# A helical minibinder on Replication factor A protein 3

The surface covered by the binder was a largely hydrophobic stretch of Replication factor A protein 3, from an unclassified member of the Closterium peracerosum-strigosum-littorale complex. Helical segments supplied leucines and aromatic rings, and neighboring strands and loops added polar and charged groups.

Target sequence: MDLSDPSPMVNGEQMRRFVGRKIRTVLRVVRVDPGVITAQTCDNATVTVRAVARSPWDDSQFVEVIGVPENDTTIREESSTAFGNNFDQGNYNQLCTLVHGEFHSLFLPS

Starting binder, 71 residues: MDEAEEAMELIDLLIDFLKNIKDPNSGPLIKKLKEKKKEMESSEDEEEKKDIVKEVVRGFLKYLNLKKDDN

Predicted complex (target, then binder):
């Protein structure tokens, strides 16, 4: 079992350091178009997701995407999970901040 | 300045995150994290506190990797 290459949790600012590398982040869905999702990160950056399917993007306000950022604002989806309509993005942003700050050596072993 | 205080905040944020994702399989981890928080609160040994934090993070990452595989 290889845990050394997880999909790290990121906010929008942190995602810039992971272009070309798999990440996970929870997004607030703004608009769903065929193959293209417009959403906001937990730190309120606007991003575009190249989606695999309309579900779960078309019936959940918050969706966790696991995918690869192609640039600072675009993510190629590998998978996604609905988190429903009551997810606390403020809490998630605080968590991302601690993950990449004080505790980064425990969460990001590379 | 207080590493134990930040570790307690981390545990609280992880618990809240797990409660927010509505995964029925997260219950045992939530319970374990609450127990680890109590251990942190009662410990007077700084090395023990560091070990608790490492165990918490490792358990959470293991959970995330198992959840990913079930996708």
């Amino acid at each position: 079992m290889d845990l050394s290459d997880p999909s790290p949790m990121v906010n929008g600012e942190q995602m810039r350091r992971f272009v070309g590398r798999k990440i996970r982040t929870v997004l607030r869905v703004v608009r769903v178009d065929p193959g293209v999702i417009t959403a906001q990160t937990c730190d309120n950056a606007t991003v575009t997701v190249r989606a695999v399917a309309r579900s779960p993007w078309d019936d959940s306000q918050f969706v966790e995407v696991i995918g690869v950022p192609e640039n600072d604002t675009t993510i190629r989806e590998e998978s996604s999970t609905a988190f429903g309509n009551n997810f606390d993005q403020g809490n998630y942003n605080q968590l991302c901040t601690l993950v990449h700050g004080e505790f980064h050596s425990l969460f990001l072993p590379s | 300045m207080d590493e134990a205080e930040e570790a307690m905040e981390l545990i609280d944020l992880l618990i809240d995150f797990l409660k927010n994702i509505k995964d029925p399989n997260s219950g045992p981890l939530i319970k374990k994290l609450k127990e680890k928080k109590k251990e942190m609160e009662s410990s007077e040994d700084e090395e023990e506190k560091k070990d608790i934090v490492k165990e918490v993070v490792r358990g959470f990452l293991k959970y995330l990797n198992l959840k990913k595989d079930d996708n």

The binder's first and third helices lay across the target's Phe83, Tyr92, Leu95, Leu98, Phe103, Leu106 and Phe107, with target Lys22, Arg24 and Glu102 bordering the patch. All structures and binding effects here are computed estimates that await experimental testing. Each variant was compared with its parent, the best design up to that point.

## Glutamate in place of Lys68

With glutamate in place of Lys68, the interface was predicted to become much stronger. The binder's lysine, late in helix 3, had sat near the like charge of target Lys22. Glutamate instead formed a salt bridge with target Arg24, hydrogen-bonded to the side chain and backbone of Ser7, and rested against Ile66. The charge reversal probably turned a repulsion into an anchor. This variant became the parent.

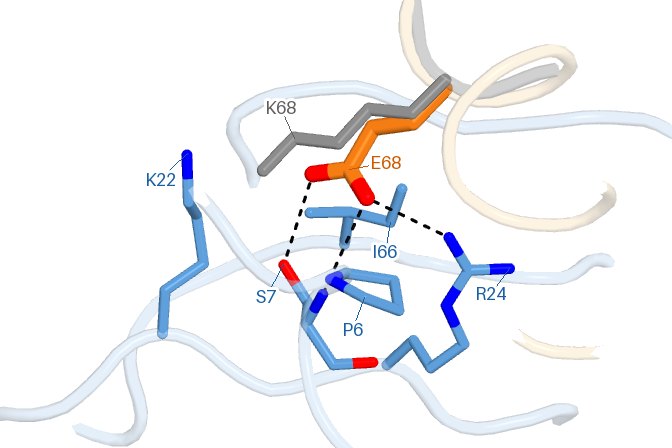
Glutamate (orange) in place of binder Lys68 (gray), with target Ser7, Lys22, Arg24 and Ile66 in blue. In every panel, a dashed line is a polar contact in that particular model; only those that persist from model to model count as bonds in the text.

## Tyrosine in place of Leu13

Following substitution of tyrosine for Leu13, predicted binding was greatly reduced. This helix 1 leucine had nestled among target Asn91, Gln94, Leu95 and Leu98. The variant could not be placed reliably on the target, perhaps because the ring was too large for that space. Leu13 stayed.

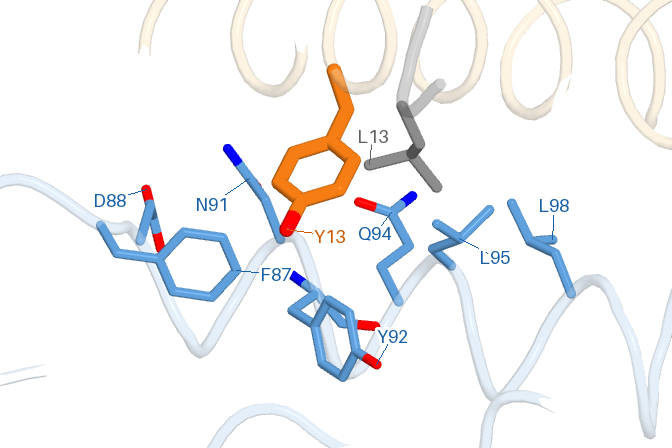
Tyrosine in place of binder Leu13, near target Asn91, Gln94, Leu95 and Leu98.

## Lysine in place of Leu14, glutamine in place of Leu61

The variant with lysine in place of Leu14 and glutamine in place of Leu61 was predicted to bind far worse. On helix 1, Lys14 kept leucine's contact with target Leu95 and added a salt bridge to Glu102. On helix 3, Gln61 still met target Pro6 but lost Phe107. Polar groups in the hydrophobic patch may have cost more than the salt bridge returned. Neither was kept.

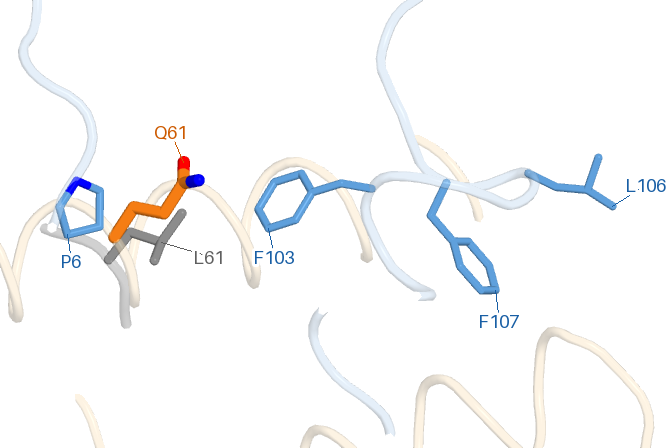
Glutamine in place of binder Leu61, near target Pro6 and Phe107.

## Isoleucine in place of Leu10, tyrosine in place of Val57

Isoleucine in place of Leu10, with tyrosine in place of Val57, likely made a much looser binder. Ile10, on helix 1, retained target Leu98 and Phe103 but no longer reached Phe107. Tyr57, on helix 3, kept Phe107 and exchanged Leu106 for Met9 and Val99. Binder Phe17, Leu61 and Leu64 also lost contacts, suggesting that the new shapes disturbed the surrounding fit. The parent was retained.

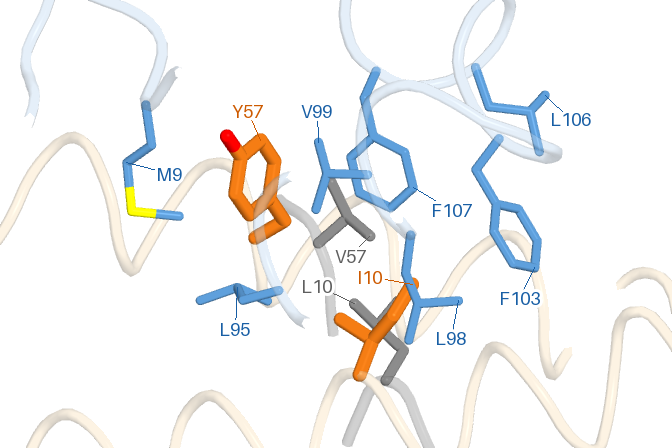
Isoleucine and tyrosine in place of binder Leu10 and Val57, near target Met9, Leu98, Phe103 and Phe107.

## Lysine in place of Glu3, arginine in place of Ile21

With lysine in place of Glu3 and arginine in place of Ile21, the variant was modelled as binding more weakly than the parent. Lys3, early in helix 1, replaced a like-charge pairing with packing against target Glu102. Arg21, in the following loop, preserved isoleucine's contact with target Phe83 and added a salt bridge to Glu64. These seemingly helpful contacts did not explain the loss, and both substitutions were dropped.

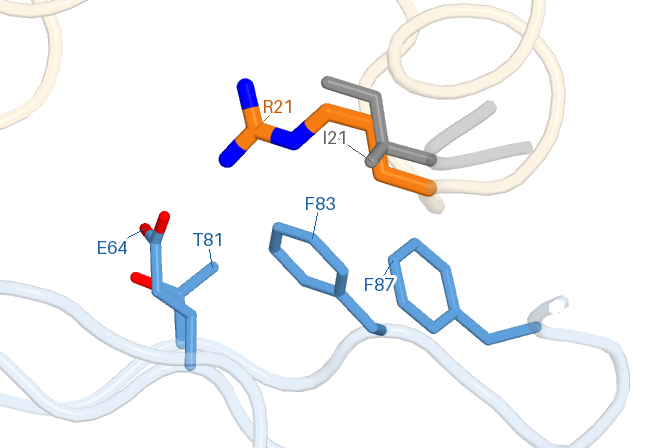
Arginine in place of binder Ile21, near target Glu64 and Phe83.

## Tyrosine in place of Glu9, asparagine in place of Glu68

With tyrosine in place of Glu9 and asparagine in place of Glu68, the computed interface became weaker. Tyr9, on helix 1, stayed against target Leu98 and gained a hydrogen bond to Gln94. The shorter, neutral Asn68 only grazed target Arg24, Glu64 and Ile66, giving up the salt bridge and the bonds to Ser7. That was a plausible cause, though it was not isolated. Both glutamates stayed.

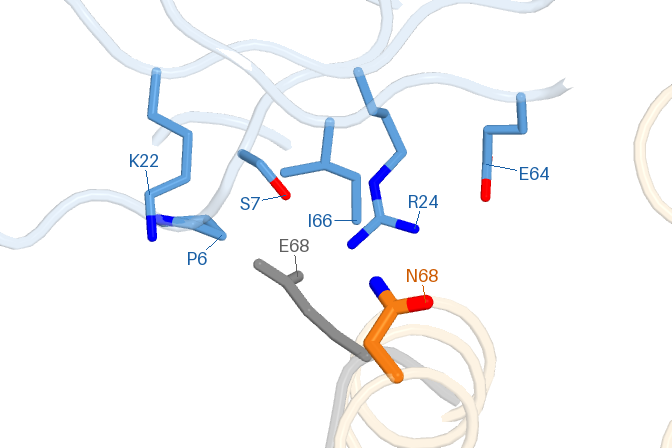
Asparagine in place of binder Glu68, near target Ser7, Arg24, Glu64 and Ile66.

## Glutamine in place of Lys22, glutamate in place of Leu61

Following introduction of glutamine in place of Lys22 and glutamate in place of Leu61, predicted binding fell sharply. The binder's loop position 22 made no lasting target contact with either side chain. Glu61 remained against target Phe107 but lost Pro6, and holding a carboxylate against that nonpolar ring was probably costly. The pair was discarded.

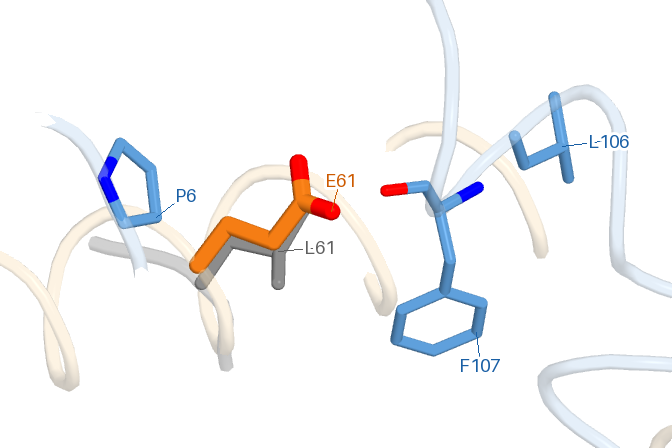
Glutamate in place of binder Leu61, near target Pro6, Leu106 and Phe107.

## Alanine in place of Val57 and Asn65

The variant with alanine in place of both Val57 and Asn65 was predicted to bind better. Ala57 kept valine's contacts with target Leu106 and Phe107. Ala65 gave up a hydrogen bond to the backbone of target Ser4, held on to Pro6 and picked up Leu3, which binder Leu66 now also touched. Smaller side chains may have let helix 3 settle more snugly. Both alanines entered the parent.

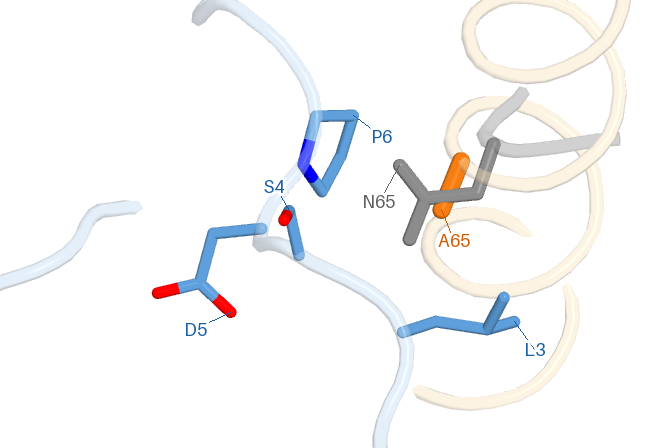
Alanine in place of binder Asn65, near target Leu3, Ser4 and Pro6.

## Glutamine in place of Glu9, serine in place of Lys62

Glutamine in place of Glu9, with serine in place of Lys62, likely made the binder neither tighter nor looser. Gln9 kept target Leu98 and added a hydrogen bond to Gln94. On helix 3, Lys62 had only brushed target Leu3, and serine made no persistent contact. The extra bond brought no evident benefit, and the parent stood.

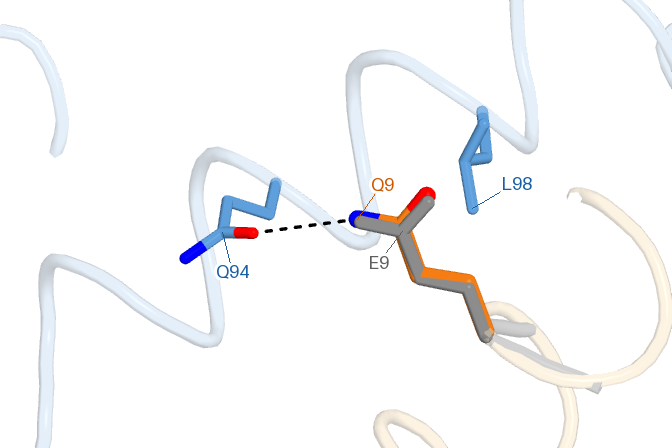
Glutamine in place of binder Glu9, near target Gln94 and Leu98.

## Leucine in place of Lys54, isoleucine in place of Ala65

With leucine in place of Lys54 and isoleucine in place of Ala65, the variant was expected to bind far more weakly than the parent. These helix 3 positions had touched target Leu106 and the Leu3–Pro6 segment, respectively. No dependable bound arrangement emerged. Branched isoleucine may have crowded the space that alanine had filled, but Leu54 could also have been responsible. Neither was adopted.

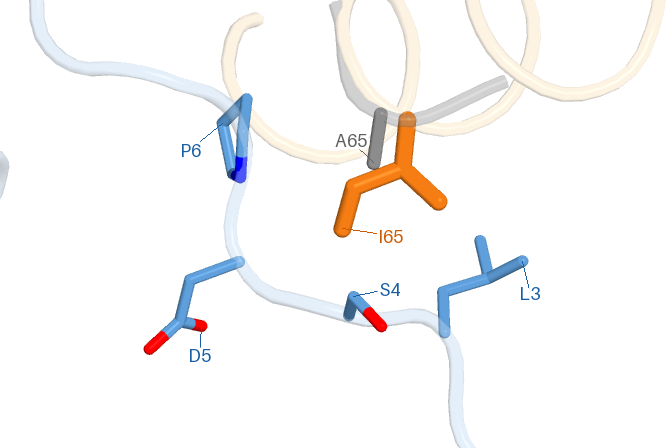
Isoleucine in place of binder Ala65, with the variant laid onto the parent's pose near target Leu3 and Pro6.

## Proline in place of Ala7, glutamate in place of Leu61

With proline in place of Ala7 and glutamate in place of Leu61, the interface was predicted to weaken. Pro7 still touched target Phe103, and Glu61 retained Pro6 and Phe107, so lost contacts were not the explanation. Proline may have strained helix 1, and glutamate again put charge on a nonpolar surface. The parent was unchanged.

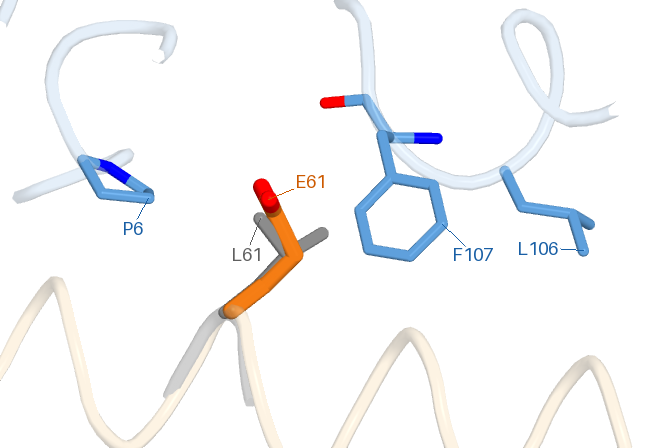
Glutamate in place of binder Leu61, beside target Pro6 and Phe107.

## Tyrosine in place of Phe17, arginine in place of Lys22

Following substitution of tyrosine for Phe17 and arginine for Lys22, computed binding was essentially unaltered. On helix 1, Tyr17 kept target Phe83, Tyr92 and Leu95, lost Phe87, gained Met9, and hydrogen-bonded to Arg24 and Glu64. Binder Arg22 lost lysine's faint touch on target Gly84. The new bonds may only have repaid the cost of burying a hydroxyl. Neither substitution was carried forward.

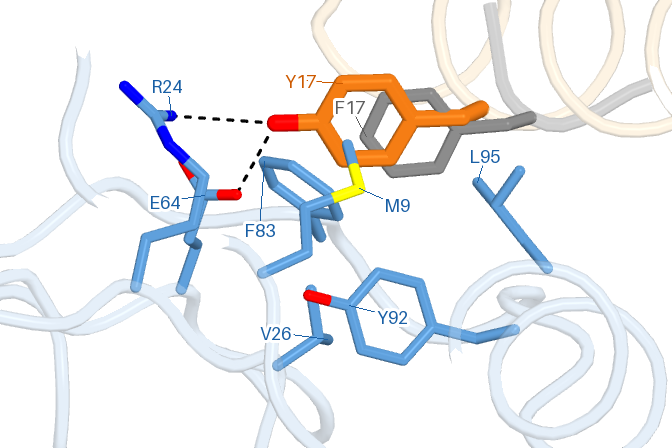
Tyrosine in place of binder Phe17, near target Arg24, Glu64, Phe83, Tyr92 and Leu95.

## Leucine in place of Glu6, tyrosine in place of Ile21

The variant with leucine in place of Glu6 and tyrosine in place of Ile21 was predicted to bind better. Leu6, on helix 1, kept the packing against target Glu102 and Phe103 without glutamate's like charge. Tyr21 retained target Phe83, lost Phe87, and hydrogen-bonded to Arg24 and Glu64 from the loop. Either relief of repulsion or the ring's mix of packing and polar bonds could have helped. This became the parent.

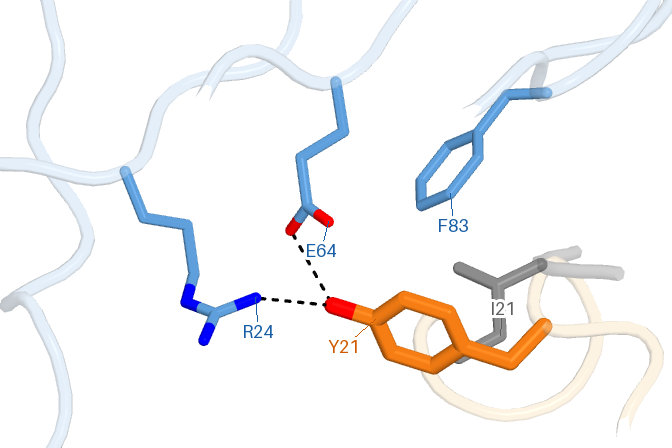
Tyrosine in place of binder Ile21, with the old binder laid onto the new pose near target Arg24, Glu64 and Phe83.

## Alanine in place of Leu29, valine in place of Ala57

Alanine in place of Leu29, with valine in place of Ala57, likely made a much looser binder. Position 29, on helix 2, had no regular target contact in either form, though shortening it could have loosened the binder's own fold. Val57 kept target Phe107 but lost Leu106. Earlier parents had accommodated valine there, so it could not be assigned the whole loss. Both were rejected.

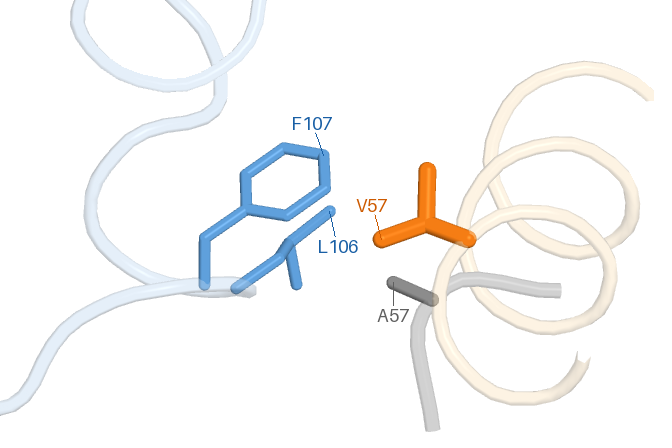
Valine in place of binder Ala57, near target Leu106 and Phe107.

## Glutamine in place of Glu41

With glutamine in place of Glu41, variant and parent were predicted to bind about equally. This helix 2 position lay away from the target, which probably explained why removing its charge mattered little. Glu41 stayed.

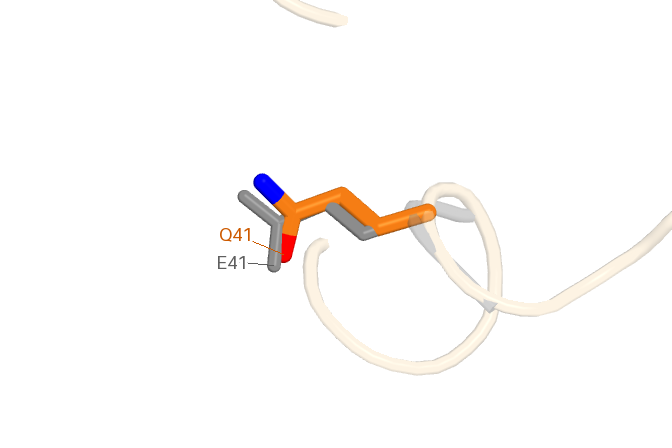
Glutamine in place of binder Glu41, with no target residue near enough to draw.

## Arginine in place of Leu14

With arginine in place of Leu14, the interface was predicted to become much weaker. Leucine had packed against target Leu95, whereas the variant had no trustworthy placement on the target. As with the earlier lysine, a long charged side chain seemed poorly suited to this hydrophobic spot. Leu14 was retained.

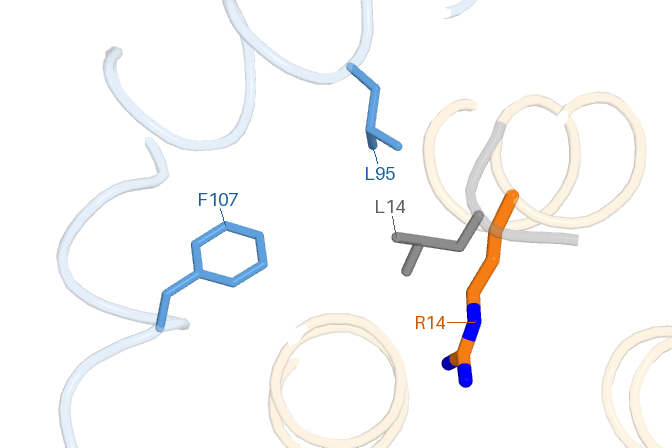
Arginine in place of binder Leu14, near target Leu95 and Phe107.

## The resulting design

The best design overall carried Leu6, Tyr21, Ala57, Ala65 and Glu68. It had a confidently modelled interface and was predicted to bind far better than the starting binder.

Final sequence: MDEAELAMELIDLLIDFLKNYKDPNSGPLIKKLKEKKKEMESSEDEEEKKDIVKEVARGFLKYLALKEDDN

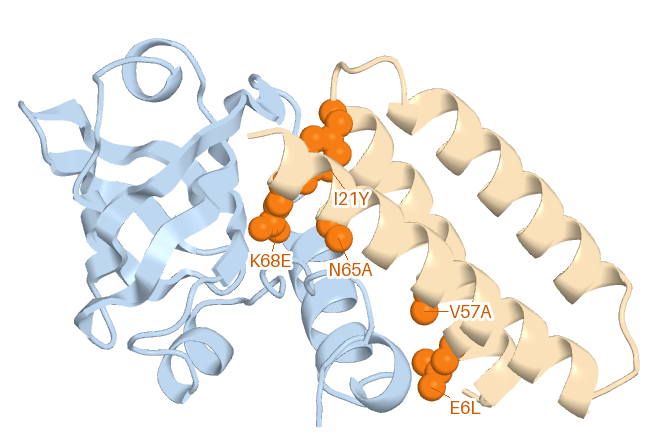
The whole final complex, with the target pale blue, the binder pale orange and side chains that differ from the start as orange spheres.

## What the predictions favor

The predictions favored a close-fitting hydrophobic center: binder Leu10, Leu13, Leu14, Phe60 and Leu61, plus an aromatic ring at 17, covering target Phe83, Tyr92, Leu95, Leu98, Phe103 and Phe107. At the edge, the clearest preference was for glutamate at binder position 68, reaching target Arg24 and Ser7. Small alanines at 57 and 65 were favored as a pair, as were leucine at 6, beside target Glu102, and tyrosine at 21, against Arg24 and Glu64.

They argued against tyrosine at binder position 13 and arginine at 14. Less directly, from paired substitutions, they disfavored polar or charged residues at 61 and bulky ones at 57 or 65. An added hydrogen bond or salt bridge did not guarantee better predicted binding, and the favored designs placed their polar contacts around an intact hydrophobic patch.